# Designing a minibinder against a conjugal transfer protein

The target was a conjugal transfer protein from Leuconostoc mesenteroides, or possibly one domain of it.

Target sequence: ANSINSISHVGQARLTNTGKTLNSEQTTTKVAKFTKQFAQKYVSSSTKDMAFLMADPVGLDGAVDFVSLDDSSIKVSGTSKNPIVTATITVKVHDSDITQVQTIRLYLKQQDSTYFVTKFIQA

The starting binder had 63 residues: SREEEIERLKERVERLKRQLEGIRIFIRNNEGNHDGQKIFLLKIIPKIEADIARIERRIAELQ

Co-folded model of the target and the binder:
Amino acid sequence: ANSINSISHVGQARLTNTGKTLNSEQTTTKVAKFTKQFAQKYVSSSTKDMAFLMADPVGLDGAVDFVSLDDSSIKVSGTSKNPIVTATITVKVHDSDITQVQTIRLYLKQQDSTYFVTKFIQA
Amino acid sequence: SREEEIERLKERVERLKRQLEGIRIFIRNNEGNHDGQKIFLLKIIPKIEADIARIERRIAELQ
Repeated sequence: ANSINSISHVGQARLTNTGKTLNSEQTTTKVAKFTKQFAQKYVSSSTKDMAFLMADPVGLDGAVDFVSLDDSSIKVSGTSKNPIVTATITVKVHDSDITQVQTIRLYLKQQDSTYFVTKFIQA
Repeated sequence: SREEEIERLKERVERLKRQLEGIRIFIRNNEGNHDGQKIFLLKIIPKIEADIARIERRIAELQ
């Protein structure tokens, strides 16, 4: 993993050629909608209940409450078939003013009219 | 009333303690897996602990 840092010079032209920041408003809109729904489900659902959405399922099972996903934070890249989404969510502790802001990244695969999460990173 | 506020605060502490326990169980049950989620929840734990301490001090002040 870390030994791969030396290959940073490779692949830049390929990413530019195949996965420019999405210029499709339709795809970007669908991805943003899915990301919001995913974030809500992730926070509220058990790991078992997340299995239909994710290759490596994980759910917080209501350990915190979902507050919001910042629409302006949503950045979509990759391709229409395999979008990559970065977004910022806010959660809070139930019955509390305690909030936490987190960046999430989703690697998606298009499946018919929706998406499947092949990789989920939470920063 | 003062006693009603004390009871509400005690109930809030109990809910926060249950939430804290649920978070700790999740982390324990996912050893070796779901690192991002565990790191995230580990950031939450001290915030909950601080809030519990603050509320318990408030209860002591009202008694």

The target's site comprised a loop from Asp56 to Val64, the stretch from Val93 to Gln102, the chain end from Phe120 to Ala123, and Tyr42 on a helix. The binder faced it with two helices and their connecting loop. All structures and binding effects described here were predicted by computation, and none was measured.

## 1. Position 36

Note on lysine in place of Gly36: predicted binding went down. This glycine, in the binder's second helix, had only grazed the target's Gln122, and with lysine no reliable pose emerged. A long, charged side chain may have been hard to accommodate, but the contacts could not confirm that.

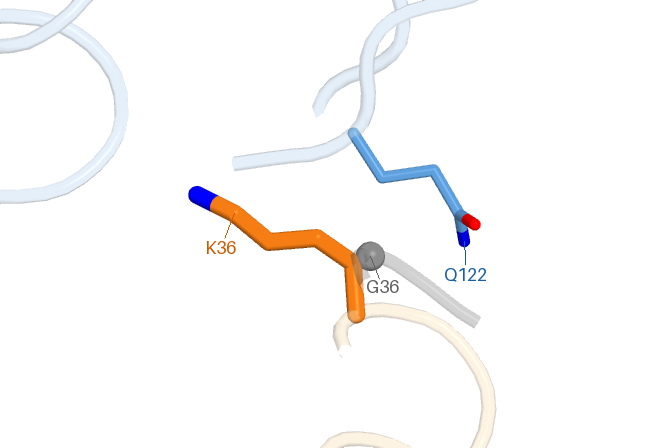
Lysine in place of Gly36 beside Gln122, with old side chains gray, new ones orange and target residues blue. The close-ups each come from a single predicted structure, whose polar contacts are dashed; the text counts only contacts that most of the models share.

## 2. Positions 16 and 19

Predicted binding, given valine in place of Leu16 and glutamate in place of Gln19, dropped. In the first helix, Leu16 had brushed the target's Val93 and His94, while Gln19 had hydrogen-bonded to the backbone of its Ala63 and His94. The candidate had no trustworthy pose. Glutamate lacks glutamine's hydrogen-bond donor, a possible cause, though neither substitution was tested alone.

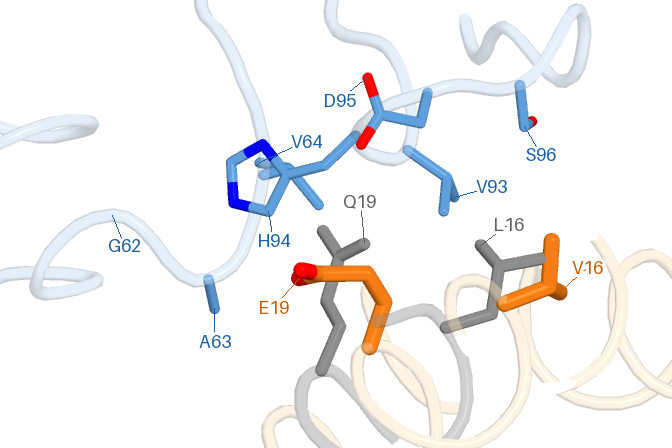
Valine in place of Leu16 and glutamate in place of Gln19, near the target's Ala63, Val93 and His94.

## 3. Position 44

With leucine in place of Ile44, the candidate ended up a stronger predicted binder. In the second helix, isoleucine had rested against the target's Gln100, and leucine reached Val93 as well. Branching farther from the backbone probably suited this partly nonpolar surface. The gain came despite lost bonds from the binder's Arg12 and Arg15 to the target's Asp95. This became the best design so far.

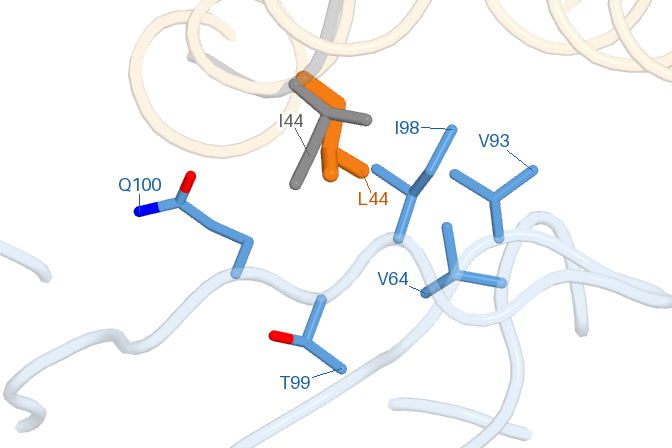
Leucine in place of Ile44 near the target's Val93 and Gln100, with the old binder overlaid on the new pose.

## 4. Position 40

Glutamine in place of Phe40, in the second helix, favored binding in the prediction. The ring had lain against the target's Leu60, Val91, Gln100 and Gln102. In a shifted pose, glutamine hydrogen-bonded to the target's Gln100 through both backbone and side chain, and to the backbone of Ala123. The binder's Arg15 also regained its salt bridge to the target's Asp95. Polar pairing seemed to suit this glutamine-rich patch better than aromatic packing, and Gln40 was carried forward with Leu44.

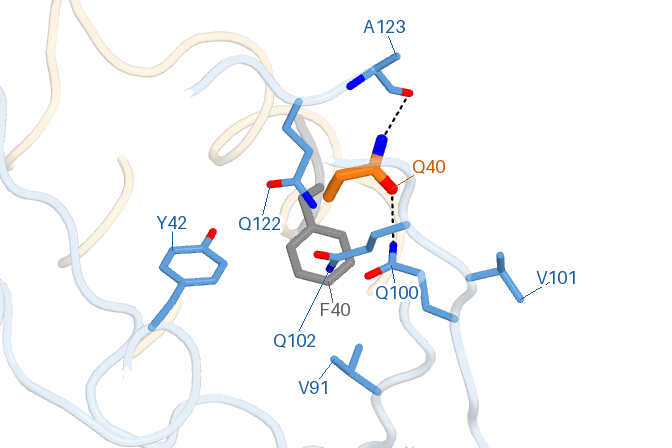
Glutamine in place of Phe40, with the target's Gln100, Gln102, Gln122 and Ala123.

## 5. Position 26

Note on valine in place of Phe26: predicted binding went down sharply. From the first helix, phenylalanine had covered Val58, Gly59 and Leu60 of the target's loop. Valine instead met the target's Gln100 in a different pose altogether. The large ring had probably anchored the binder on that nonpolar loop, so it stayed.

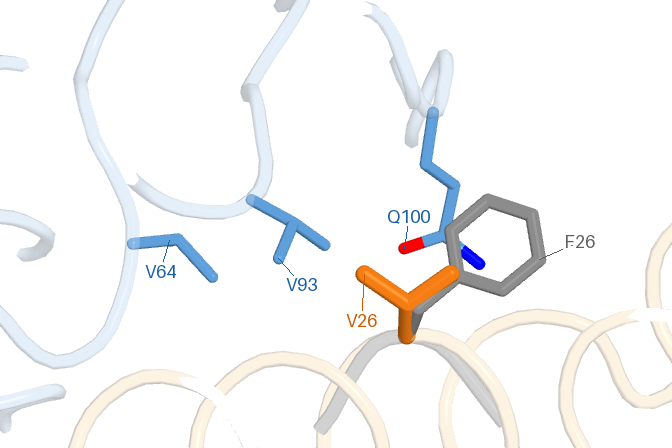
Valine in place of Phe26 near the target's Gln100, with the old binder overlaid on the new pose.

## 6. Positions 37 and 44

Predicted binding, given leucine in place of Gln37 and valine in place of Leu44, dropped steeply. Gln37, in the second helix, had nestled against the target's Tyr42, Phe120 and Gln122, whereas leucine scarcely reached Leu60. Valine touched the target's Val93 rather than Gln100, and the pose moved. Both replacements may have been too short, but their effects could not be separated.

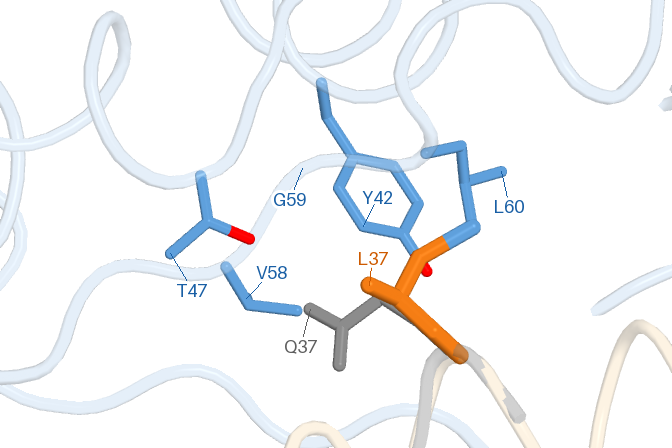
Leucine in place of Gln37 near the target's Tyr42 and Leu60, with the old binder overlaid on the new pose.

## 7. Positions 22 and 33

With arginine in place of Gly22 and lysine in place of Asn33, the candidate was predicted to bind more strongly. Where glycine in the first helix had made no lasting contact, arginine hydrogen-bonded to the backbone of the target's Asp61 and lay against Gly62 and Ala63. In the binder's loop, lysine gave up asparagine's hydrogen bond to the target's Asp56, and Gln40 also lost its side-chain bond to the target's Gln100. Arginine's reach to this acidic loop was a plausible explanation, but it was never isolated. Both substitutions joined the best design so far.

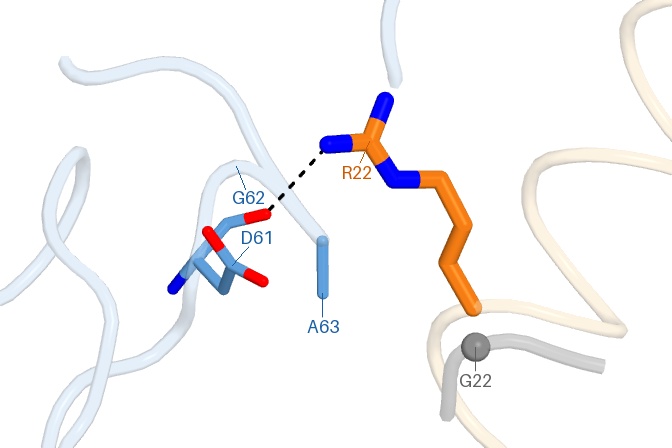
Arginine in place of Gly22, beside the target's Asp61, Gly62 and Ala63.

## 8. Position 40

Phenylalanine in place of Gln40 strongly disfavored predicted binding. The ring returned to the target's Leu60 and Val91, but the hydrogen bond from the binder's backbone to the target's Gln100 disappeared. As the pose shifted, Gln19 and Arg22 lost their bonds to the target's Ala63 and Asp61, although Arg22 found the Gly62 backbone. Extra packing apparently did not repay the altered seating.

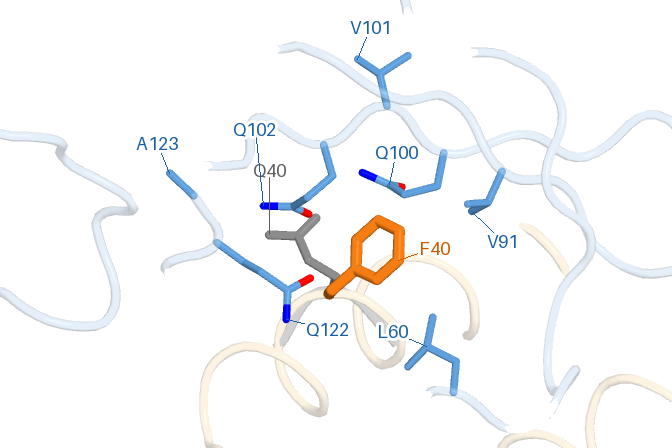
Phenylalanine in place of Gln40, among the target's Leu60, Val91, Gln100 and Gln102.

## 9. Positions 26 and 44

Note on methionine in place of Phe26 and histidine in place of Leu44: predicted binding fell a long way. The original residues had covered the target's Val58 and Leu60, and its Val93 and Gln100, respectively. No dependable pose remained. Either flexible methionine or polar histidine could have disrupted a hydrophobic contact.

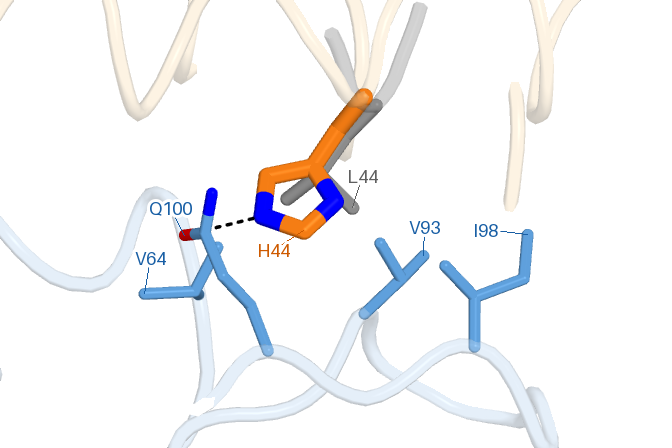
Histidine in place of Leu44, near the target's Val93 and Gln100.

## 10. Position 12

Predicted binding, given glutamate in place of Arg12, stayed about level. By now this first-helix arginine only skimmed the target's Asp95, and glutamate made no persistent contact. Tolerance of a charge reversal suggested a peripheral position. The best design so far kept Arg12.

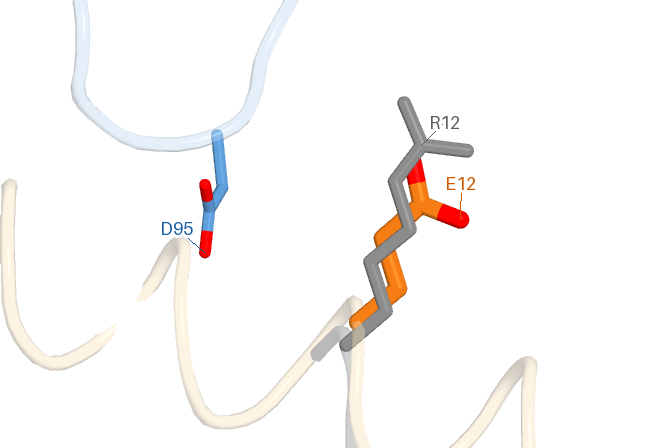
Glutamate in place of Arg12, with the target's Asp95.

## 11. Positions 36 and 41

With arginine in place of Gly36 and tryptophan in place of Leu41, the candidate ended up a much weaker predicted binder. Both second-helix positions had previously made only glancing contact. Arginine now met the target's Ile121, while tryptophan hydrogen-bonded to Tyr42 and pressed against Leu60, Val64, Val91, Gln102 and Gln122. Meanwhile the binder's Gln37 left the target's Tyr42, and Arg22 traded its bond to Asp61 for one to Gly62. The added bulk may have crowded the interface, though neither substitution could be singled out.

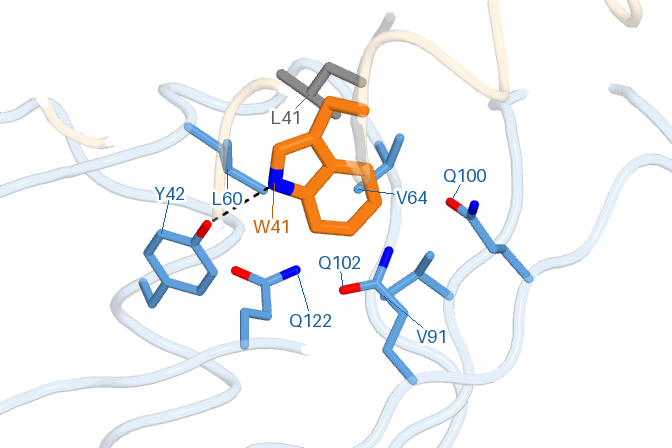
Tryptophan in place of Leu41, among the target's Tyr42, Leu60, Val64 and Val91.

## 12. Position 37

Tyrosine in place of Gln37 disfavored binding in the model. Glutamine had sat against the target's Tyr42, Phe120 and Gln122. Tyrosine lay on Val58 and Leu60 instead, with its own backbone hydrogen-bonded to Gln122. The pose shifted, and Gln19 and Arg22 lost their bonds to the target's Ala63 and Asp61. The ring perhaps fitted poorly where glutamine had sat.

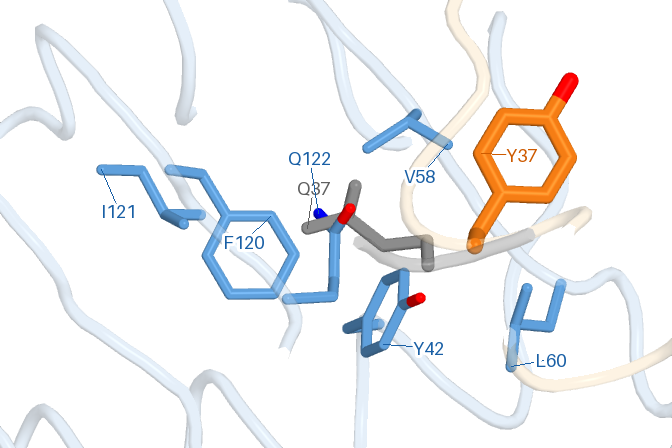
Tyrosine in place of Gln37, with the target's Tyr42, Val58, Leu60 and Gln122.

## 13. Position 40

Note on methionine in place of Gln40: predicted binding went down. Methionine packed against the target's Val91, Gln100 and Gln102, but the binder's backbone bond to Gln100 was lost. The pose moved, taking Phe26 off the target's Val58. Since flexible methionine also did poorly here, nonpolar character seemed a likelier problem than ring shape alone.

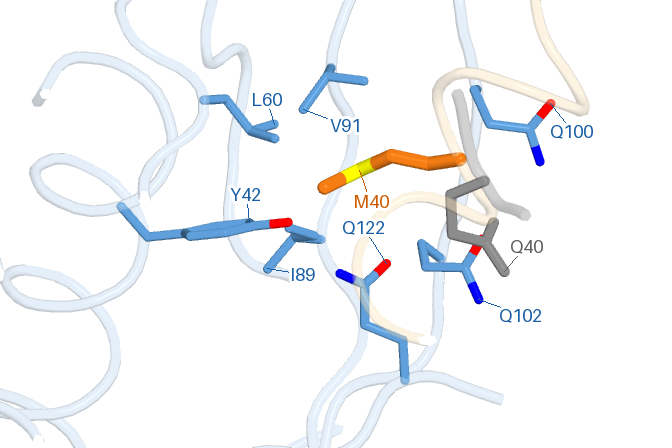
Methionine in place of Gln40, near the target's Val91, Gln100 and Gln102.

## 14. Position 40

Predicted binding, given lysine in place of Gln40, stayed roughly level. Lysine preserved the binder's backbone bond to the target's Gln100 and added a hydrogen bond to the backbone of Val101. The binder's Gln37 gained bonds to the target's Tyr42 and Gln102, while Arg22 lost its bond to Asp61. A long side chain with a polar tip apparently sufficed here, but Gln40 was retained.

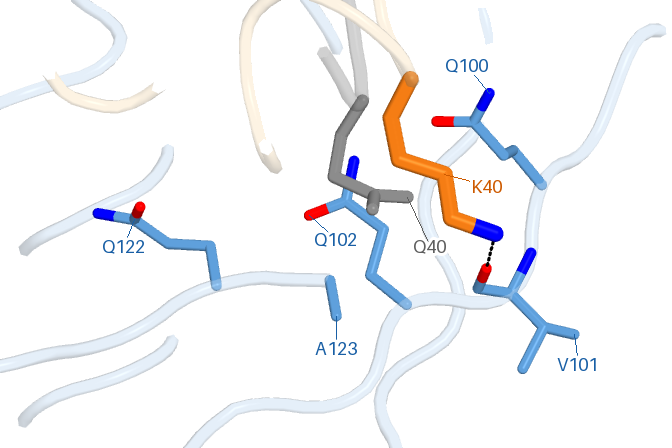
Lysine in place of Gln40, with the target's Gln100, Val101, Gln102 and Ala123.

## 15. Positions 40 and 44

With phenylalanine in place of Gln40 and isoleucine in place of Leu44, the candidate was predicted to bind far more weakly. The pose shifted as the ring settled on the target's Leu60 and Val91, the backbone bond to its Gln100 vanished, and isoleucine missed its Val93. This agreed with the earlier single substitutions, although phenylalanine alone had already caused a large loss.

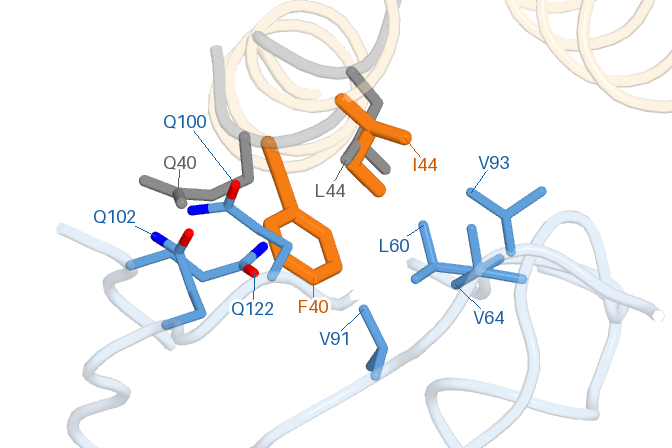
Phenylalanine in place of Gln40 and isoleucine in place of Leu44, near the target's Val91, Val93 and Gln100.

## 16. Positions 22 and 40

Glycine in place of Arg22, together with phenylalanine in place of Gln40, heavily disfavored predicted binding. Glycine gave up arginine's hold on the target's Asp61, Gly62 and Ala63. Phenylalanine packed broadly, reaching the target's Val64 and Val91, again without the backbone bond to Gln100. Because phenylalanine was so costly alone, the value of Arg22 remained unresolved.

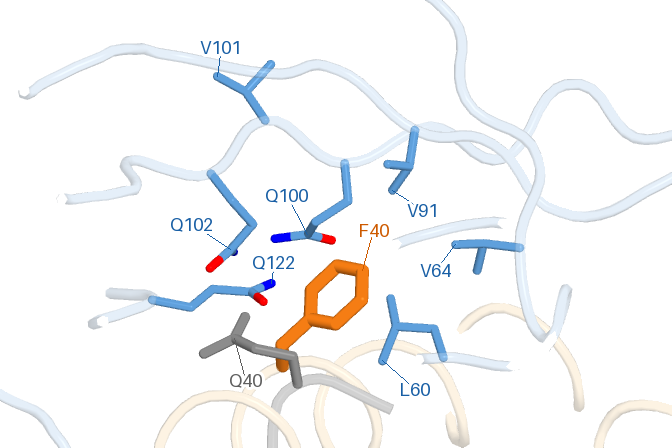
Phenylalanine in place of Gln40, among the target's Val64, Val91, Gln100 and Gln102.

## What the target wanted from a binder

The best design overall was candidate 7, carrying Arg22, Lys33, Gln40 and Leu44. Its modelled interface was confident, and its predicted binding was far better than that of the starting design.

Final sequence: SREEEIERLKERVERLKRQLERIRIFIRNNEGKHDGQKIQLLKLIPKIEADIARIERRIAELQ

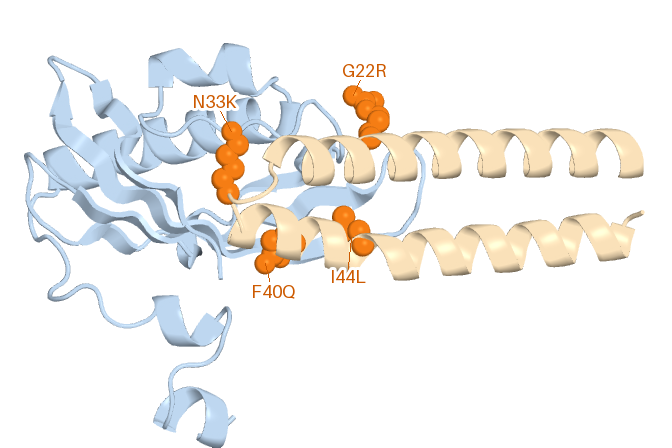
The final complex, with the target pale blue, the binder pale orange and side chains that differ from the start as orange spheres.

The predictions favored a large aromatic residue at binder position 26, over the target's Val58 and Leu60, and leucine at 44, spanning its Val93 and Gln100. Position 40 suited a long polar side chain, glutamine or lysine, with the binder's backbone bonded to the target's Gln100. Glutamine was preferred at 37, beside the target's Tyr42, and Arg22, along the target's loop, was favored in combination with Lys33.

The binder's Arg15 paired with the target's Asp95, Gln19 and His34 bonded to its loop backbone, and Lys47, Ile48 and Asp51 packed against its Ile98 or Val93, though none was varied alone. Position 12 tolerated either charge.

The predictions argued against phenylalanine or methionine at 40, valine at 26, tyrosine at 37 and lysine at 36. Glutamate at 19 and tryptophan at 41 were suspect only as members of pairs. Overall, they favored hydrophobic packing at 26 and 44 with polar residues at 37 and 40, rather than added bulk throughout.